User: The target is phage tail assembly chaperone G from Terribacillus.

Target sequence: MALTLKLTLTDDKGKQKEKLYTINKVKAVFLRKALEQDMRIDYTEMKLEVVDELVGFCVDVFGHQFSADEFYEGLNTDELFQTVGRIKAYCRGVQGITEANPPAADEEFEENKDTEPVGK

Starting nanobody: QVQLQESGGGLVQAGGSLRLSCAASGSSFLIPIMGWYRQAPGKEREFVATIILIGSAIYADSVKGRFTISRDNAKNTVYLQMNSLKPEDTAVYYCAVGYFGLLNSEKSFDYWGQGTQVTVSS

Backbone model:
Amino acid sequence: MALTLKLTLTDDKGKQKEKLYTINKVKAVFLRKALEQDMRIDYTEMKLEVVDELVGFCVDVFGHQFSADEFYEGLNTDELFQTVGRIKAYCRGVQGITEANPPAADEEFEENKDTEPVGK
Amino acid sequence: QVQLQESGGGLVQAGGSLRLSCAASGSSFLIPIMGWYRQAPGKEREFVATIILIGSAIYADSVKGRFTISRDNAKNTVYLQMNSLKPEDTAVYYCAVGYFGLLNSEKSFDYWGQGTQVTVSS
Repeated sequence: MALTLKLTLTDDKGKQKEKLYTINKVKAVFLRKALEQDMRIDYTEMKLEVVDELVGFCVDVFGHQFSADEFYEGLNTDELFQTVGRIKAYCRGVQGITEANPPAADEEFEENKDTEPVGK
Repeated sequence: QVQLQESGGGLVQAGGSLRLSCAASGSSFLIPIMGWYRQAPGKEREFVATIILIGSAIYADSVKGRFTISRDNAKNTVYLQMNSLKPEDTAVYYCAVGYFGLLNSEKSFDYWGQGTQVTVSS
């Protein structure tokens, strides 16, 4: 239903604050853009221009509630591409995505343990 | 709501070949990222290969030159051709699909198969 993004931004006093941004629906133009990017971009060769395009896509999806500079400032390096990926999945209608931020780096992600067998 | 069905596993002698297949269903659109992971007994699951929609692929160093990942977009299916198999290739092989992320990270894959056993006898 809704998708929430948290950015940790620096205020005018140099103190970091968490800002929360929410969208409730995605216009079809963003689904179309996400599909077109996948058919064009070689994700094995990530150049700055490509990264800037993907971040710009995320800003557009959130209706410019934040700038590209704020998106880059508000995420750690190890969060960036997973956050982009979760936003793209939300645009494609993947169910169960309510937060764009990935789980914390030291958290174990056990999505399959409650419903499916693990290992053999 | 993507469902993944692996096939093609089994028992093979060292030096032999197997071809794994994984069909994805439940998606109205082509899946951007498809890959294979494996887990040997007592070890952590490890990356094998990823292929993206335009056909570019990356491989773990341990399988380069022996394994080839490919996809059939008309069938929404990913394949792993495994040649020159070694006993250390023995593992449960999982197919996985995702939408975007680091191509050799498990966190980039949103849906996972049940796994298929590959056993390479010496």

All structures and binding outcomes here come from computation, not from measurement.

With each chain numbered sequentially, what does P32->G/L103->E do in the binder?

Model: It is predicted to weaken binding greatly. Originally, P32 rests against target D38 and R92, and L103 against target Y43 and T44. The variant cannot be placed reliably. Glycine may loosen CDR1, and glutamate may be too polar to replace leucine, but their effects cannot be separated.

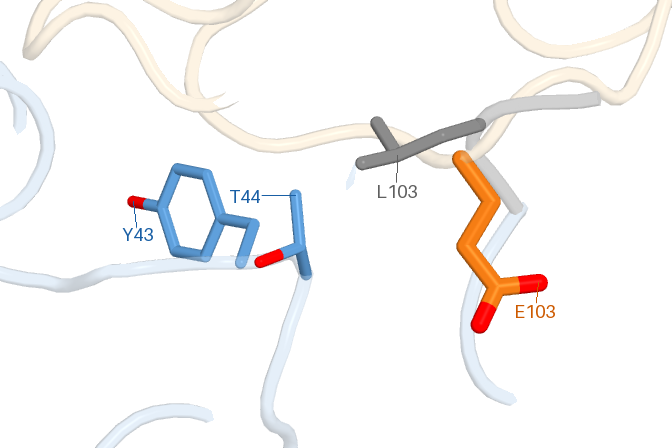
L103->E overlaid on the earlier pose near target Y43 and T44, with the old side chain gray, the new one orange and target residues blue. In every panel, a dashed line is a polar contact in that particular model; the text counts only contacts that most of the models share.

User: What about L53->H/Y99->P?

Model: Computed binding falls far below that of the start. L53 in CDR2 normally meets target D38 and M39, while Y99 in CDR3 lies against target A89, R92 and V94. No dependable pose emerges. Proline removes a broad ring and restricts the backbone, which could distort CDR3, though the more polar histidine may also contribute.

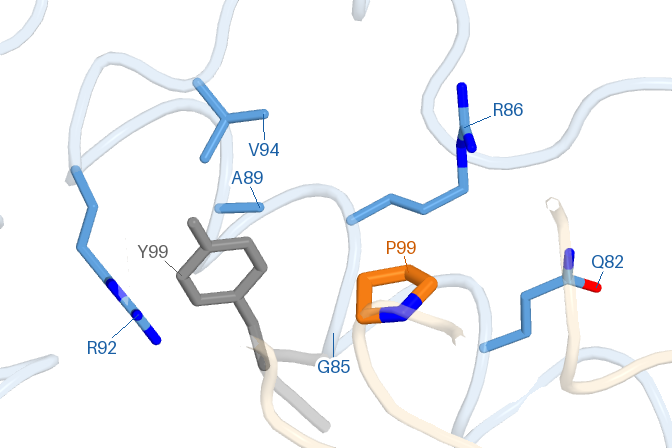
Y99->P with target A89, R92 and V94.

User: And D110->L alone?

Model: This is predicted to strengthen binding, and it becomes the best design so far. D110 in CDR3 has no consistent partner, whereas leucine grazes target R86 and A89. Such light contact explains little, but a nonpolar side chain may be easier to settle beside this helix than a strongly hydrated carboxylate.

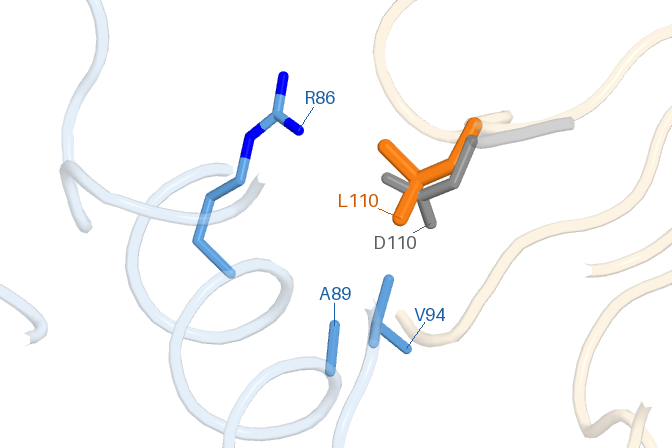
D110->L with target R86, A89 and V94.

User: Building on that, how does I54->F/L103->G fare?

Model: Computed binding drops sharply. I54 sits against target M39 and D42, and L103 against target Y43 and T44, but the variant has no trustworthy placement. Phenylalanine might crowd the first site, while glycine leaves no side chain to cover the second.

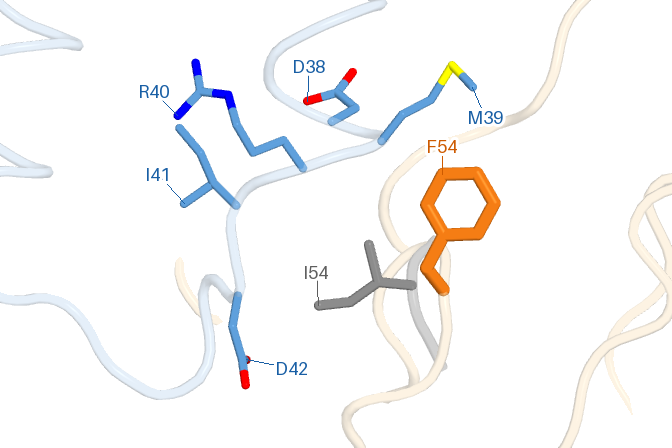
I54->F overlaid on the earlier pose near target M39 and D42.

User: What happens with P32->R/G101->M?

Model: The pair is predicted to weaken binding. R32 forms a salt bridge with target D38 and touches target Y43 instead of R92. G101 only brushes target F81, whereas methionine presses against target Y43, F81 and K88. However, the binder shifts, and its F100 loses target L54, V84 and K88. The new contacts may come at the expense of that ring's fit.

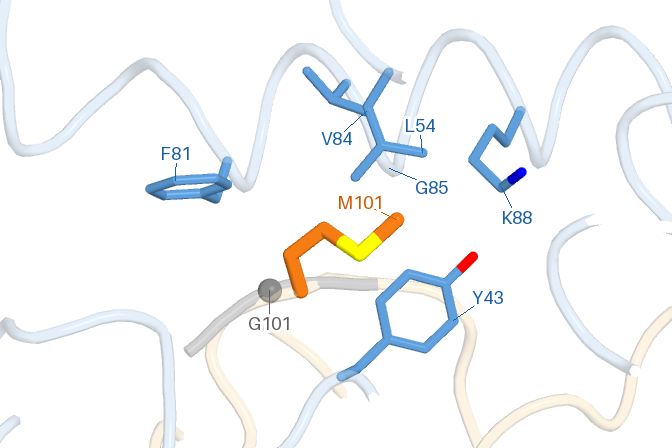
G101->M with target Y43, F81 and K88.

User: How about S56->H/Y99->M?

Model: Computed binding goes down. H56 keeps serine's hydrogen bond to target D42 but leans on that residue instead of target T44. M99 retains target A89 and R92 while losing V94. A flexible chain may cover this surface less well than a ring, although either change could be responsible.

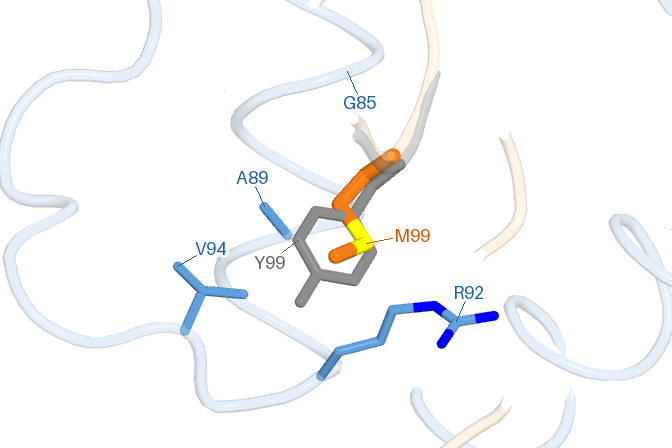
Y99->M with target A89, R92 and V94.

User: And L53->W/Y99->G?

Model: A large loss of binding is predicted, and the pose is unresolved. Tryptophan may be too bulky for leucine's place by target D38 and M39. Glycine, meanwhile, removes the ring that covers target A89, R92 and V94.

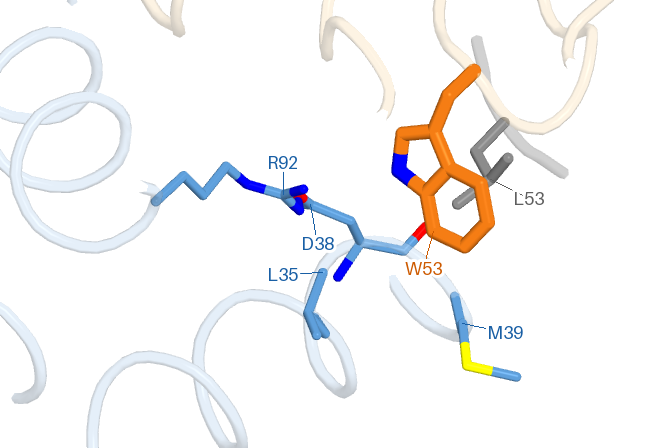
L53->W with target L35, D38 and M39.

User: What does P32->Y/F100->Q do?

Model: It is predicted to weaken binding severely, leaving no reliable pose. In the starting complex, F100 sits among target Y43, M46, L54, F81 and V84, a hydrophobic pocket that probably suits glutamine poorly. Tyrosine also puts a much larger group in proline's place by target D38.

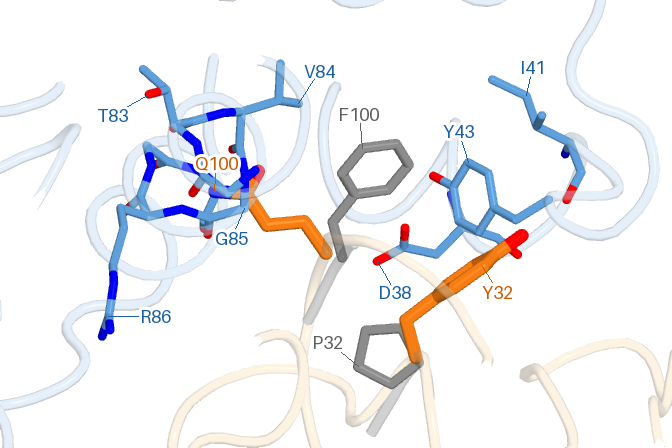
P32->Y/F100->Q overlaid on the earlier pose near target D38, Y43, V84 and K88.

User: What about L102->P/K107->S?

Model: Computed binding goes up, and both changes join L110 in the best design so far. P102 keeps leucine's contact with target F81. K107 rests on target Q82, whereas serine only skims target D78, F81 and Q82.

The binder also repositions. Its Q1 gains a backbone-to-backbone hydrogen bond with target Q95, F29 reaches target R92, and Y99 trades target V94 for G85. Binder S56 loses its hydrogen bond to target D42, and I58 leaves target T44. The benefit may come from this new seating, perhaps helped by a stiffer loop, but neither change is isolated.

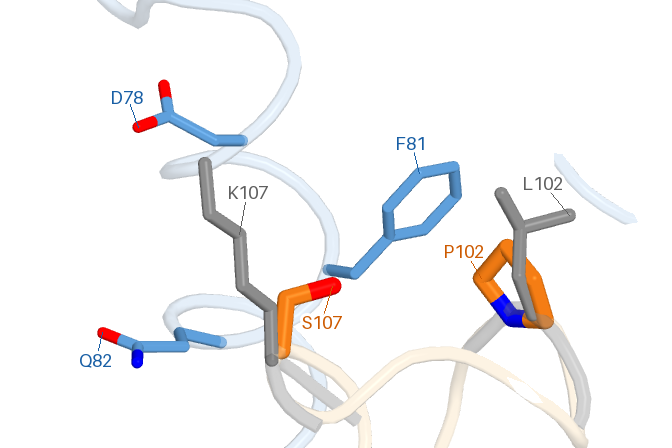
L102->P/K107->S near target D78, F81 and Q82, with the old binder overlaid on the new pose.

User: From there, what does S28->I/S107->M do?

Model: It is predicted to strengthen binding, giving a new best design so far. Neither residue at binder position 28 contacts the target consistently. M107 turns serine's glancing touch into packing against target D78 and F81. As the pose adjusts, binder F109 gains a backbone hydrogen bond to target Q82, and binder Y111 loses its packing against target V94. Methionine reaching an aromatic ring is a plausible reason, though I28 could act indirectly.

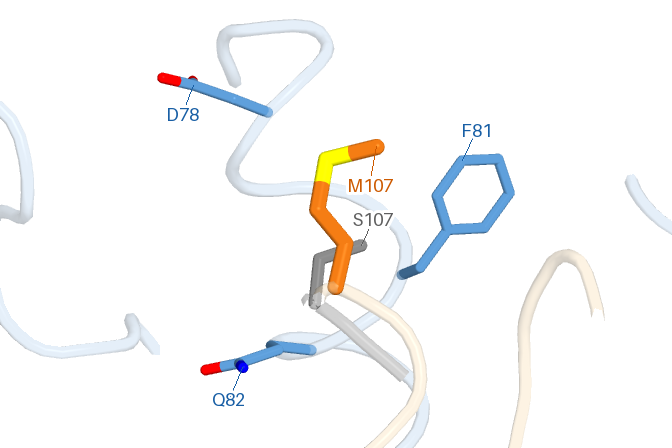
S107->M with target D78, F81 and Q82.

User: How does F100->Q fare alone?

Model: Computed binding falls steeply. F100 now contacts target Y43, M46, V51, L54, F81 and V84, of which glutamine keeps only Y43 and V84. It adds a hydrogen bond to target K88, but this apparently cannot replace the hydrophobic filling. Binder Q1 and V2 also lose their hold on target Q95 and V94.

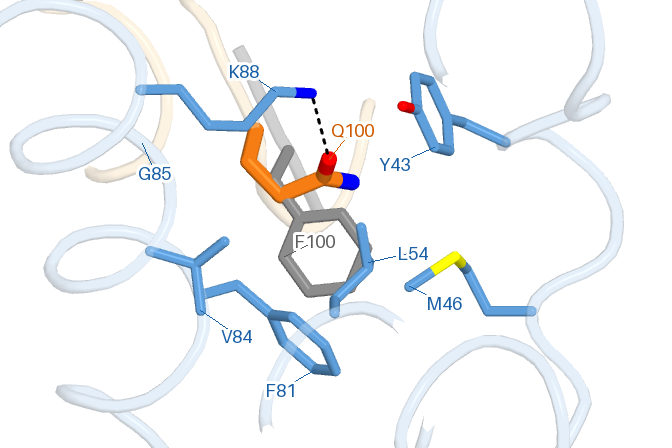
F100->Q with target Y43, M46, L54, F81, V84 and K88.

User: And Y99->E/M107->E?

Model: This variant is predicted to weaken binding. E99 keeps much of tyrosine's packing and its backbone hydrogen bond to target K88. It forms a salt bridge with target R92, but also sits near the negative charge of target D38. E107 merely brushes target D78 and F81, where methionine fits closely. Repulsion and lost packing may together outweigh the salt bridge.

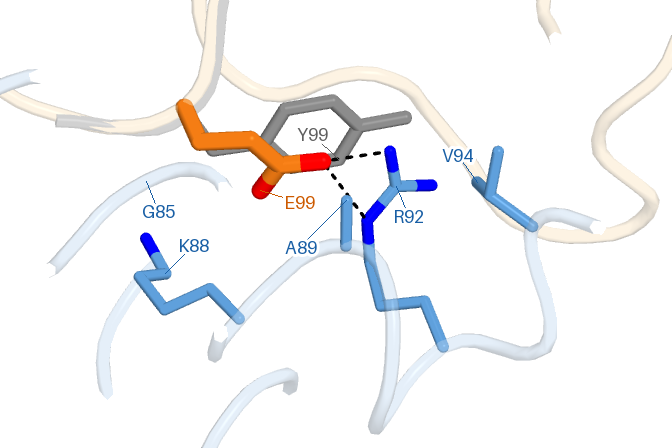
Y99->E with target G85, K88, A89 and R92.

User: What comes of F109->H?

Model: Computed binding goes down by a wide margin. The backbone hydrogen bond to target Q82 gives way to a faint touch. New framework contacts appear, from binder Q39 to the backbone of target A105, and from binder R45 and W112 to target P102. The contacts do not readily explain so large a loss; phenylalanine may help support the shape of CDR3.

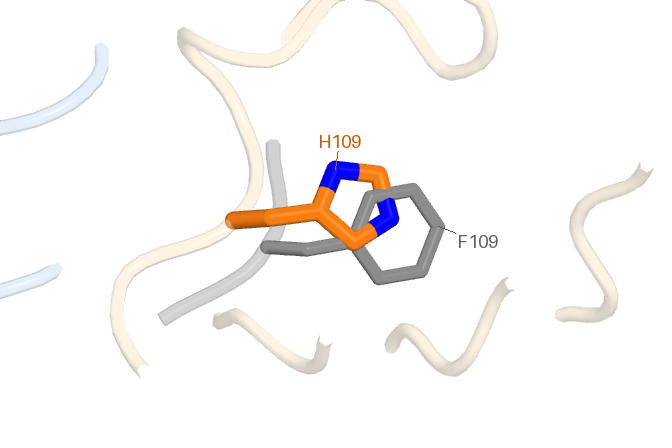
F109->H, with no target residue near enough to draw.

User: What about I52->T/L110->D?

Model: Much weaker binding is predicted. I52 lies against target D42 and Y43, while the smaller threonine hardly reaches target Y43 and T44. L110 by now rests on target Q82, G85 and R86, whereas aspartate only grazes target A89. The pose moves, and binder Q1 and V2 lose their respective hydrogen bond and packing. Both changes remove nonpolar surface, so both may contribute.

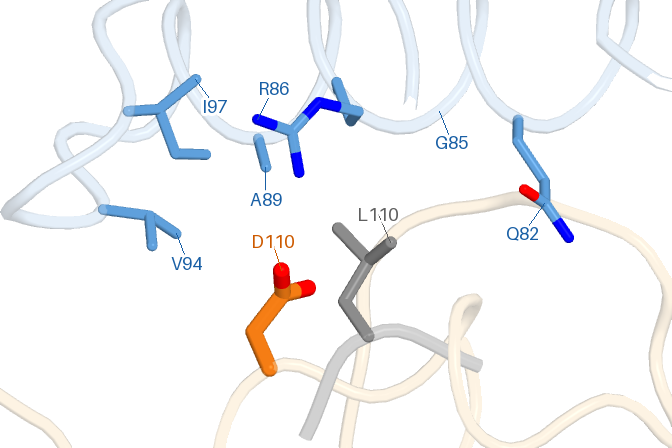
L110->D with target Q82, G85, R86 and A89.

User: And Y99->F/Y111->I?

Model: Computed binding declines. F99 keeps the backbone hydrogen bond to target K88, but exchanges packing on that residue for target V94. Y111 lightly touches target V94 and I97, and isoleucine only V94. Despite some gains elsewhere, binder Q1 loses its hydrogen bond, V2 leaves target V94 and F29 leaves target R92. Either tyrosine might help maintain that arrangement.

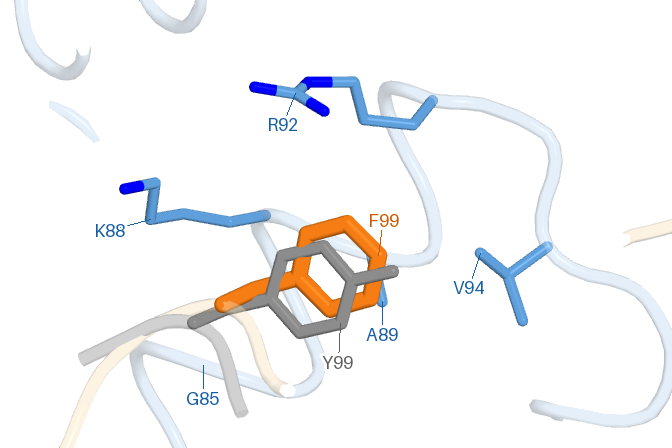
Y99->F with target K88, A89, R92 and V94.

User: How does F100->K/L103->I do?

Model: It is predicted to weaken binding drastically, with no credible pose. Lysine would bring a charge into the hydrophobic pocket around target L54 and V84, a likely cost given the glutamine result. Isoleucine's different branching might also disturb the fit at target Y43 and T44.

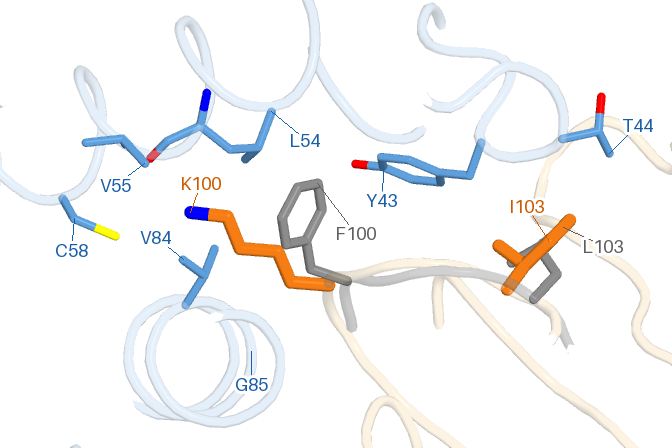
F100->K/L103->I overlaid on the earlier pose near target Y43, T44, L54 and V84.

User: What does L110->D do alone?

Model: Computed binding drops heavily. Leucine's packing against target Q82, G85 and R86 disappears, and aspartate finds no lasting partner, even in positively charged R86. The binder shifts, gaining some contacts but losing the hydrogen bond from its Q1 to target Q95 and the packing of its V2 on target V94. This change is thus enough for a large loss without I52->T, suggesting that leucine helps hold the whole pose.

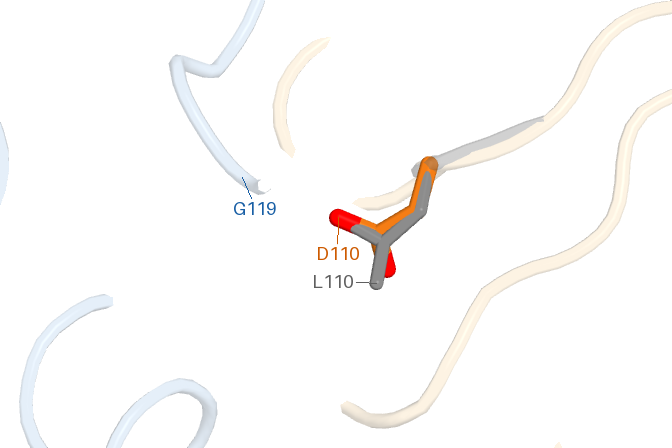
L110->D with target G119, the old binder overlaid on the new pose.

User: Which design is best overall, and what does this target want from a binder?

Model: The best carries S28->I/L102->P/K107->M/D110->L. It is predicted to bind far more strongly than the start, with a confidently modelled interface.

Final sequence: QVQLQESGGGLVQAGGSLRLSCAASGSIFLIPIMGWYRQAPGKEREFVATIILIGSAIYADSVKGRFTISRDNAKNTVYLQMNSLKPEDTAVYYCAVGYFGPLNSEMSFLYWGQGTQVTVSS

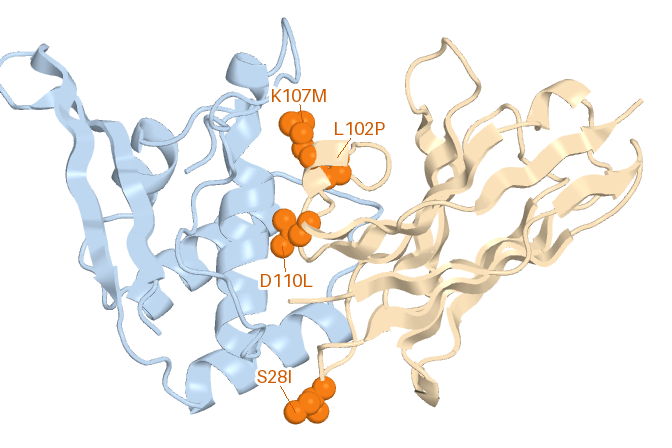
The final complex, with the target pale blue, the binder pale orange and side chains that differ from the start as orange spheres.

The predictions favor a largely hydrophobic CDR3 laid against the target's helices. Single changes give the clearest support to F100 in the pocket lined by target Y43, M46, V51, L54, F81 and V84, to leucine at 110 against target Q82, G85 and R86, and to phenylalanine over histidine at 109.

Paired changes suggest, less firmly, keeping binder Y99 along target G85, K88, A89 and R92, binder P102 and M107 by target F81, and binder L103 on target Y43 and T44. They also favor compact P32 and aliphatic I52, L53 and I54 facing the target stretch from D38 to Y43.

The predictions disfavor polar or charged residues at binder position 100 and aspartate at 110. An added salt bridge or hydrogen bond does not improve computed binding in the variants that give up F100 or M107 packing along the way.